Client: What is the target?

Consultant: It is a late competence development protein of the ComFB family, from Alteromonadaceae. The sequence, possibly a single domain, is: MGISEQIHNFNEFLVAEQLRDLRQLDELNDEQKLDLYCIVLNRLPARYVRHDVDALSSLSDEQRQHLQENIAIEINDALDFLLQDRRKETRDS

Client: I am starting from this 66-residue minibinder: SNEYFDALLVYYELRALMYSAKESYRIAIEAIDEKIEELEKEGTPEALELVRKYKKIKKKYEEKLN

Modelled complex:
């Protein structure tokens, strides 16, 4: 089991869990989806946990709700950024 | 439930894109096939609507493998 695998799974699944309800995700191509994932993951508080996800089982209900609210904020901000950038692609030649 | 399954599909897509891991699409396709069998056995109008949704997603993921 690799160290990189232990470090990233925690935030990746939490982000995926919130994205399942996002209709705008279907409107993005793969490049935009990758940008969204990276922007959101980079803006979350650093959480370097082992693969067995003990950090999730140790979070209180309040801590989980706060984290979920932060993820939702970051998703919306990233969408606004990506949609604004898309509208500026009138100079491509 | 369906909510967890939908999150799992997004998770596999996320990993496929970030790590260039086509195997994540194959895993998702296998999971979709199992879910479709379950939903077709259930057979309610709501379940059959989900079958249509997951078949569309499966086709999209199959195109990623080609």
């Amino acid at each position: 089991m690799g160290i990189s695998e232990q470090i990233h799974n925690f935030n990746e699944f939490l982000v995926a869990e919130q994205l399942r309800d996002l209709r705008q995700l279907d409107e993005l191509n793969d490049e935009q989806k990758l940008d969204l994932y990276c922007i959101v993951l980079n803006r979350l508080p650093a959480r370097y946990v082992r693969h067995d996800v003990d950090a999730l089982s140790s979070l209180s209900d309040e801590q989980r709700q706060h984290l979920q609210e932060n993820i939702a904020i970051e998703i919306n901000d990233a969408l606004d950024f990506l949609l604004q950038d898309r509208r500026k692609e009138t100079r491509d030649s | 439930s369906n909510e967890y399954f939908d999150a799992l599909l997004v998770y596999y897509e996320l990993r496929a894109l970030m790590y260039s891991a086509k195997e994540s699409y194959r895993i998702a396709i296998e999971a979709i096939d199992e879910k479709i069998e379950e939903l077709e056995k259930e057979g309610t109008p709501e379940a059959l609507e989900l079958v249509r949704k997951y078949k569309k997603i499966k086709k999209k993921y199959e195109e990623k493998l080609n």

Where does it sit?

Consultant: On a helical surface, where the target's F13, A16, L19, L34, Y37 and L41 offer nonpolar contact among charged residues such as E12, R20, D30 and K33. The binder lays its first helix across this site, and its third helix brings lysines near the target's D30 and K33. All structures and binding outcomes here are computed, not measured. Each candidate is compared with the baseline, the best design so far.

Client: What happens with D6I, V10I, Y11F and Y19F, all in the first helix?

Consultant: They are predicted to impair binding, and no reliable pose emerges. In the baseline, binder V10 rests against target A16, L19 and R20, while binder Y19 hydrogen-bonds to target E12. Phenylalanine lacks the hydroxyl for that bond, which may contribute, but the edits cannot be judged separately.

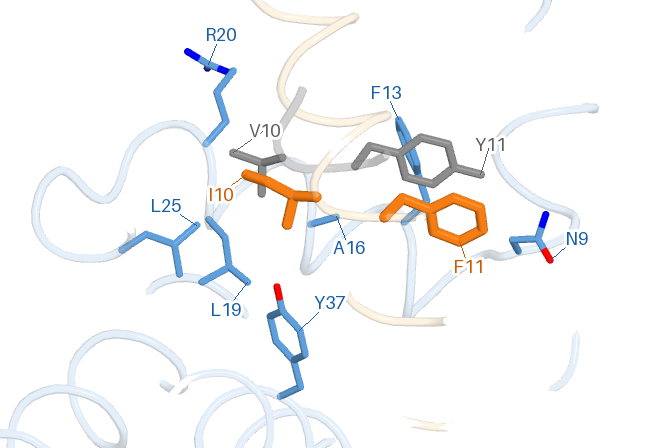
V10I and Y11F near target F13, A16 and R20, with old side chains gray, new ones orange and target residues blue. Only one of the repeated predictions is pictured each time, with dashes for its possible hydrogen bonds; the text goes by what most predictions agree on, which may be fewer bonds.

Client: How about D6Y, Y11R, L14E and L17S?

Consultant: Predicted binding is greatly impaired, with no dependable placement. Binder Y11 lies against target E12 and F13, and both leucines touch target Y37. Making these positions charged or polar probably strips away nonpolar contact, and binder E14 could also repel target E12.

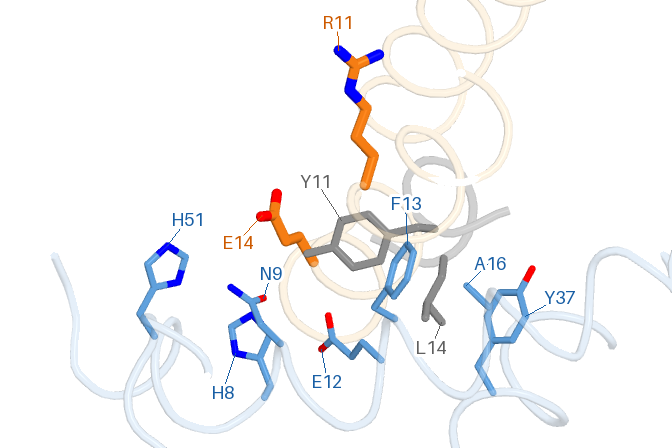
Y11R and L14E, overlaid on the baseline's pose, with target E12, F13 and Y37.

Client: And V10S with L14Q?

Consultant: This pair is also expected to impair binding severely. The model cannot settle on a pose. These binder positions lie a helical turn apart in the middle of the contact face, where polar side chains would likely shed water without finding good partners.

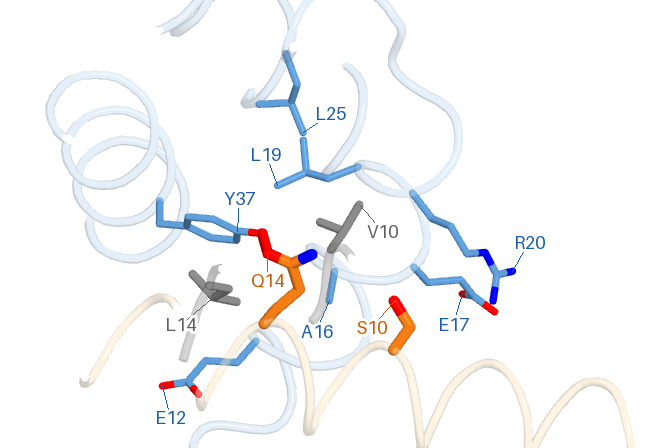
L14Q and V10S with target A16, L19, R20 and Y37.

Client: What about E13Q, L14F and, in the third helix, K64N?

Consultant: The prediction is strongly impaired binding, without a trustworthy pose. The baseline has salt bridges from binder E13 to target K33 and from binder K64 to target D30. Neutral amides cannot keep them, although E13Q would also relieve a like-charge approach to target D30. The bulkier ring at binder position 14 may add strain.

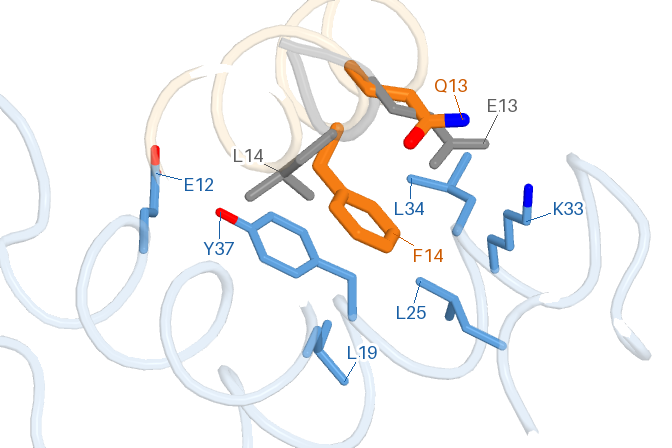
L14F and E13Q with target L19, K33 and Y37.

Client: Suppose I pair Y4R with V10S?

Consultant: Binding is predicted to be heavily impaired, and the arrangement is uncertain. Binder Y4 leans on target F13, and arginine may be a poor substitute for its ring. Serine at binder position 10 again gives up valine's nonpolar surface.

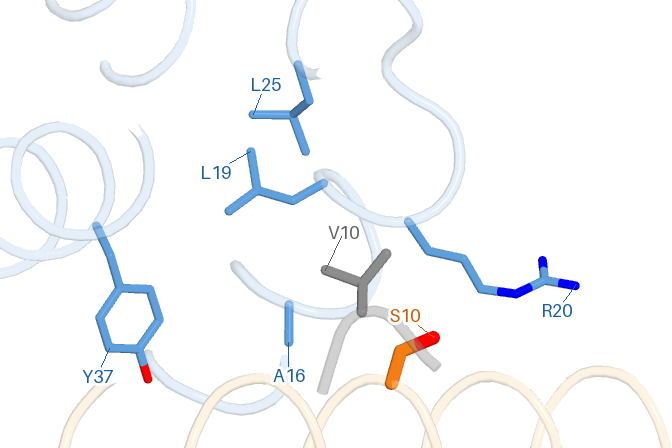
V10S with target A16, L19 and R20.

Client: What do V10W and E13M do?

Consultant: They impair predicted binding by a wide margin, leaving no credible pose. Tryptophan is nonpolar but may be too large for valine's place beside target A16 and L19. Methionine, meanwhile, has no charge to pair with target K33.

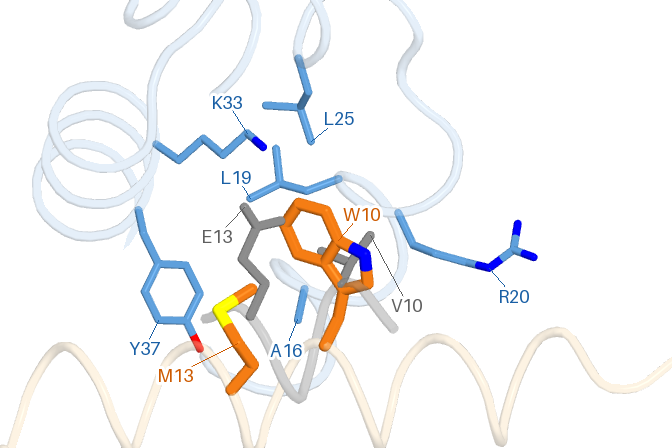
V10W and E13M with target A16, L19 and K33.

Client: How does a candidate with D6Q, V10Y, R15K and K64N fare?

Consultant: It is predicted to impair binding sharply, and its placement is unresolved. Another large ring replaces binder V10, and the bridge from binder K64 to target D30 cannot form. Binder R15 pairs with target E12; lysine keeps that charge but has less reach. Any of these could matter.

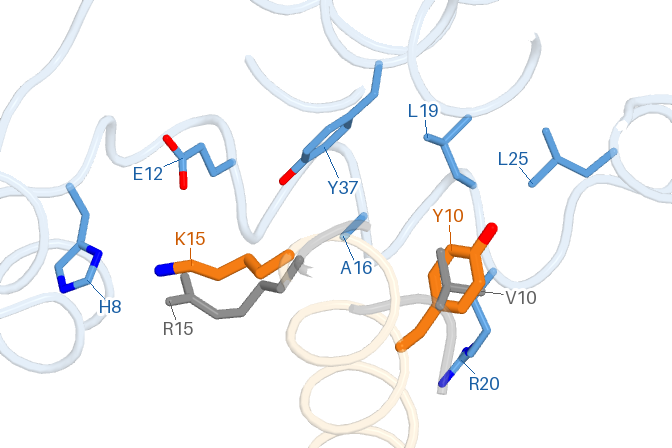
V10Y and R15K with target E12, A16 and R20.

Client: What about E3A and M18L, near opposite ends of the first helix?

Consultant: These are predicted to improve binding, so both enter the baseline. Binder A3 keeps the backbone hydrogen bond to target R20, which needs no particular side chain, and now also nestles against that arginine. Binder L18 retains methionine's contacts with target L34 and Y37 but loses L41. Binder E13 gains a hydrogen bond to target Y37. Alanine favors helices and leucine is less flexible than methionine, so either edit could be helping.

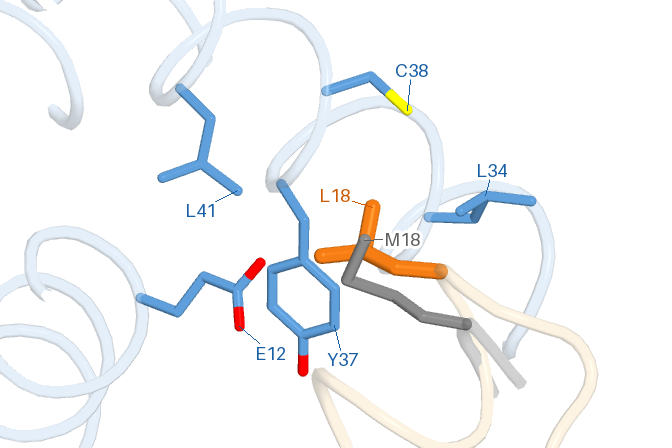
M18L with target L34, Y37 and L41.

Client: From there, what happens with A7S, L17M and L18A?

Consultant: A large impairment of binding is predicted, with no firm pose. Binder A7 fits against target F13, E17 and R20, where a hydroxyl may be unwelcome. Binder L17 meets target D30, K33 and Y37, and methionine may fit there differently. Alanine at binder position 18 probably falls short of target L34 and Y37.

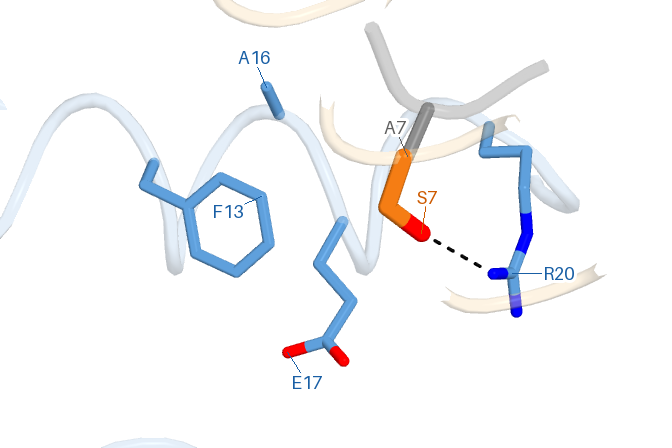
A7S with target F13, E17 and R20.

Client: And Y4L, D6E, Y12F and L18F?

Consultant: Modelled binding is badly impaired, and the new contacts cannot be trusted. Binder Y12 only grazes target M1, so the other edits seem likelier causes. They remove the ring next to target F13, lengthen the acid beside target R20 and add bulk against target L34 and Y37.

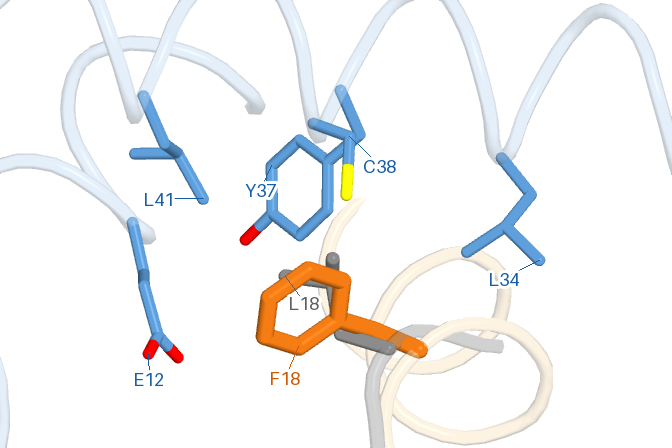
L18F with target L34, Y37 and C38.

Client: How about A3E, Y12F and Y19F?

Consultant: Together they are expected to impair binding greatly, and no convincing pose is found. A3E undoes the alanine that sits against target R20, while Y19F removes the hydroxyl that bonds to target E12. The starting design has a defined pose with glutamate at position 3, so that reversal alone seems an incomplete explanation.

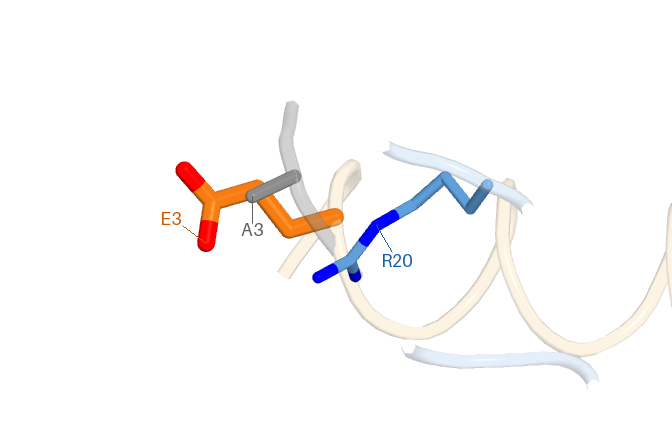
A3E with target R20.

Client: What if A3E comes with V10Q and Y11W?

Consultant: Here too the model predicts severely impaired binding and cannot place the binder with confidence. Glutamine brings a longer, polar side chain to valine's spot by target A16. Tryptophan keeps an aromatic ring at binder position 11 but may crowd target E12 and F13.

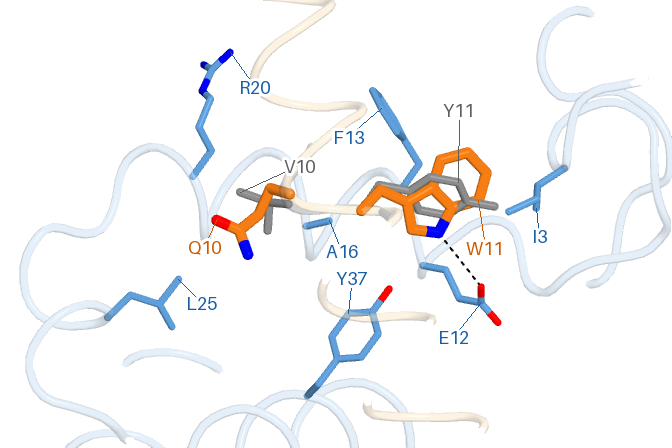
Y11W and V10Q with target E12, F13 and A16.

Client: What about A3L, Y4E, V10I and E13I?

Consultant: They are predicted to impair binding substantially, with the pose left in doubt. Isoleucine cannot reproduce binder E13's salt bridge to target K33 or its hydrogen bond to target Y37. Y4E swaps the ring beside target F13 for a charge. With such company, the modest V10I edit is hard to judge.

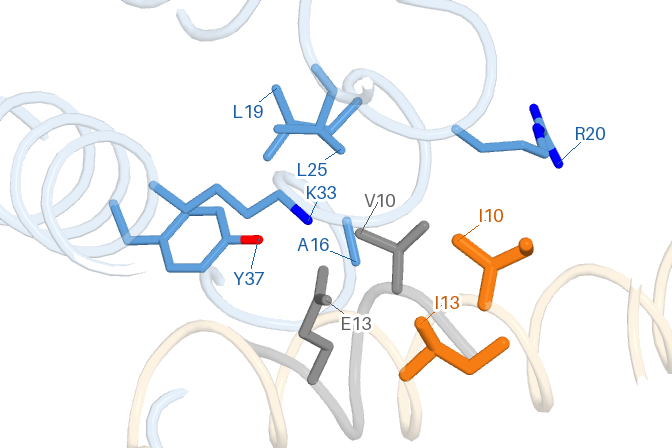
V10I and E13I, overlaid on the baseline's pose, with target A16, K33 and Y37.

Client: What do S20N, in a loop, and E30K and K35E, in the second helix, do?

Consultant: The set is predicted to improve binding and is carried forward. None of these binder positions keeps a steady contact with the target, before or after. Binder E13 even loses its hydrogen bond to target Y37 and its close packing with target K33, though the salt bridge stays. The contacts do not explain the gain; an effect on the binder's own fold is possible.

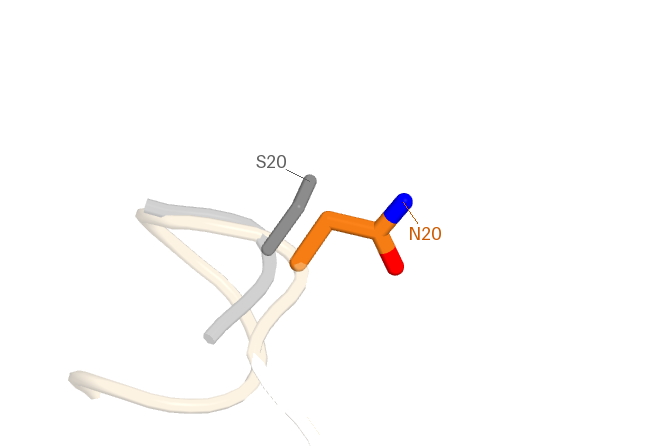
S20N, with no target residue close enough to be drawn.

Client: And L8R with L14D?

Consultant: Predicted binding is drastically impaired, and no pose is dependable. Binder L8 merely brushes target F13, whereas binder L14 now sits against target A16 and Y37. Burying a short, charged aspartate there is the likelier problem, especially as aspartate also forms helices poorly.

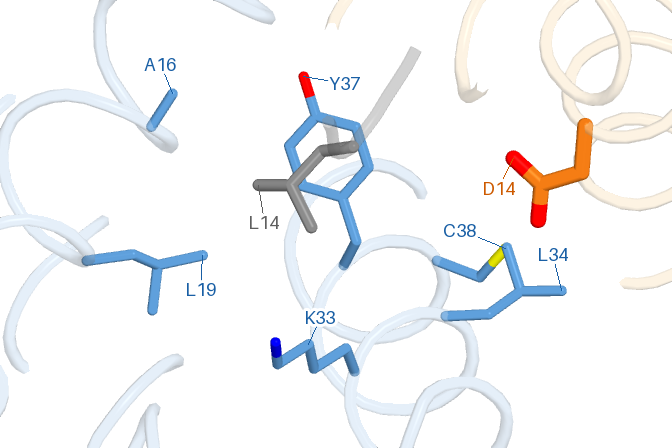
L14D, overlaid on the baseline's pose, with target A16, L19 and Y37.

Client: How do A21N, S24N, E37K and Y61F fare?

Consultant: They improve predicted binding, and all four join the baseline. Binder position 21 is in a loop, 24 and 37 are in the second helix, and 61 is in the third. Neither the old nor the new side chains touch the target consistently. They may help support the binding helix, but the contacts offer no explanation.

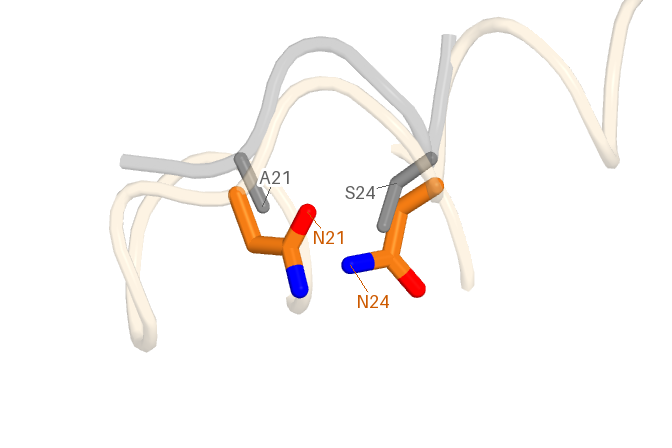
A21N and S24N, with no target residue near enough to be drawn.

Client: What about D6E, L8K, E13N and L18F?

Consultant: These are predicted to impair binding strongly, with no reliable placement. Asparagine cannot sustain binder E13's salt bridge to target K33, and phenylalanine may overfill leucine's place against target L34 and Y37. The edits at binder positions 6 and 8, near target R20 and F13, could contribute as well.

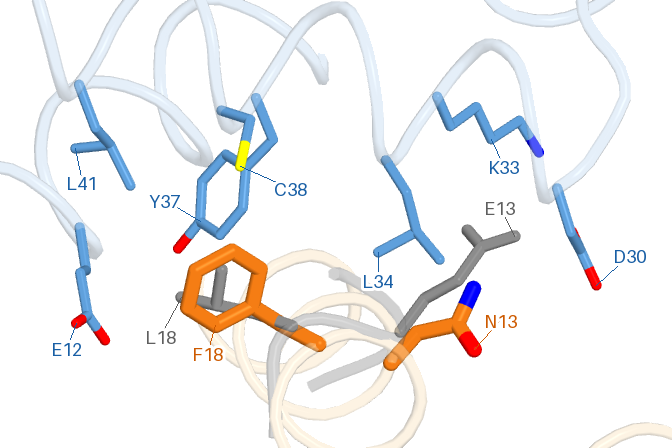
L18F and E13N with target K33, L34 and Y37.

Client: What happens with L14F, L18F and Y19W?

Consultant: The model predicts greatly impaired binding, though it does give a pose. Binder F14 keeps target Y37, loses A16 and reaches L19, L25 and K33. Binder F18 keeps target L34 but trades Y37 for C38. Binder W19 has no lasting contact, so the hydrogen bond to target E12 is gone. Binder A7 also parts from target R20, and binder L17 from target L34. The larger rings seem to find new neighbors at the expense of the overall fit.

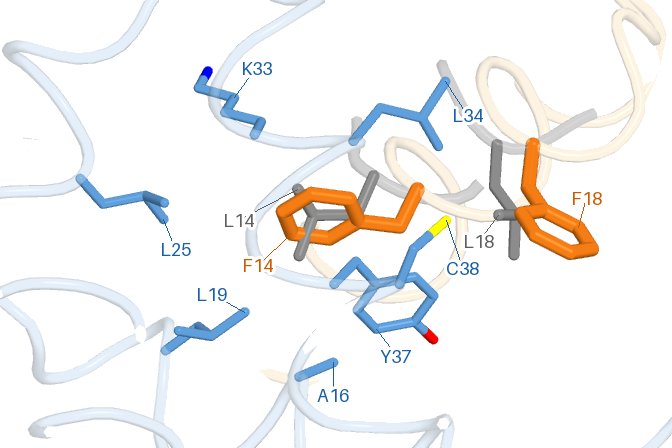
L14F and L18F with target L19, L34, Y37 and C38.

Client: And D6S with L18Q?

Consultant: Binding is expected to be much impaired. Yet binder S6 still touches target R20, and binder Q18 still touches target L34 and Y37. Binder L8 picks up target I7 and F13, and binder Y11 picks up target I7, while binder Y19 stops resting against target E12. Similar contacts can hide different chemistry: serine lacks aspartate's attraction to arginine, and glutamine puts an amide on a nonpolar patch. Either may account for the loss.

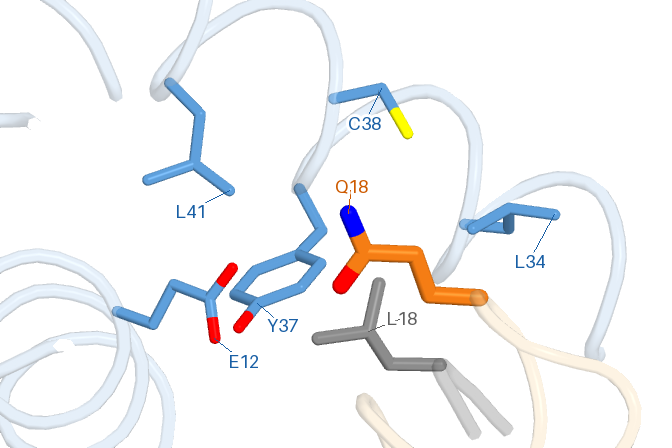
L18Q with target L34, Y37 and L41.

Client: Which design comes out best overall?

Consultant: The one carrying E3A, M18L, S20N, E30K, K35E, A21N, S24N, E37K and Y61F. It is predicted to bind far better than the start, with a confidently modelled interface. Its sequence is: SNAYFDALLVYYELRALLYNNKENYRIAIKAIDEEIKELEKEGTPEALELVRKYKKIKKKFEEKLN

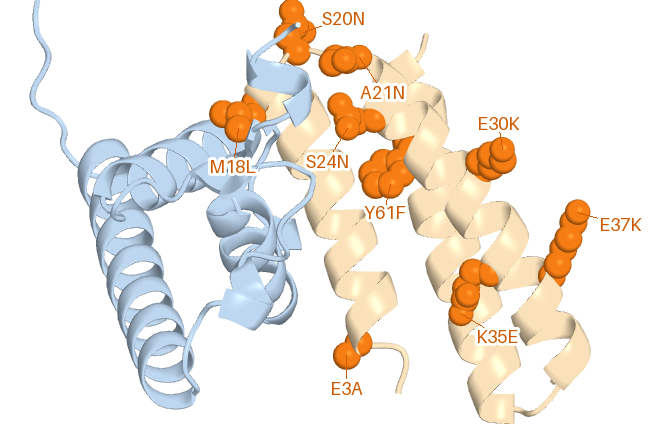
The whole final complex, with the target pale blue, the binder pale orange and side chains that differ from the start as orange spheres.

Client: So what does this target want from a binder?

Consultant: The predictions favor a helix with a compact nonpolar face. On the binder, that means small A7 against target F13, V10 against target A16, R20 and L25, and leucines at 14, 17 and 18 across target A16, L34 and Y37. Binder Y4 and Y11 supply rings against target F13.

Around this face they favor matched polar partners. Binder A3 and D6 flank target R20, binder R15 and Y19 engage target E12, binder E13 pairs with target K33, and binder K64 with target D30.

They disfavor polar groups or large rings at binder positions 10, 14 and 18, and the loss of the acid at 13 or the tyrosine at 19. Since edits always come in groups, these preferences are inferences. The predictions favor keeping that face and its polar partners intact, with room for change in the loop and supporting helices.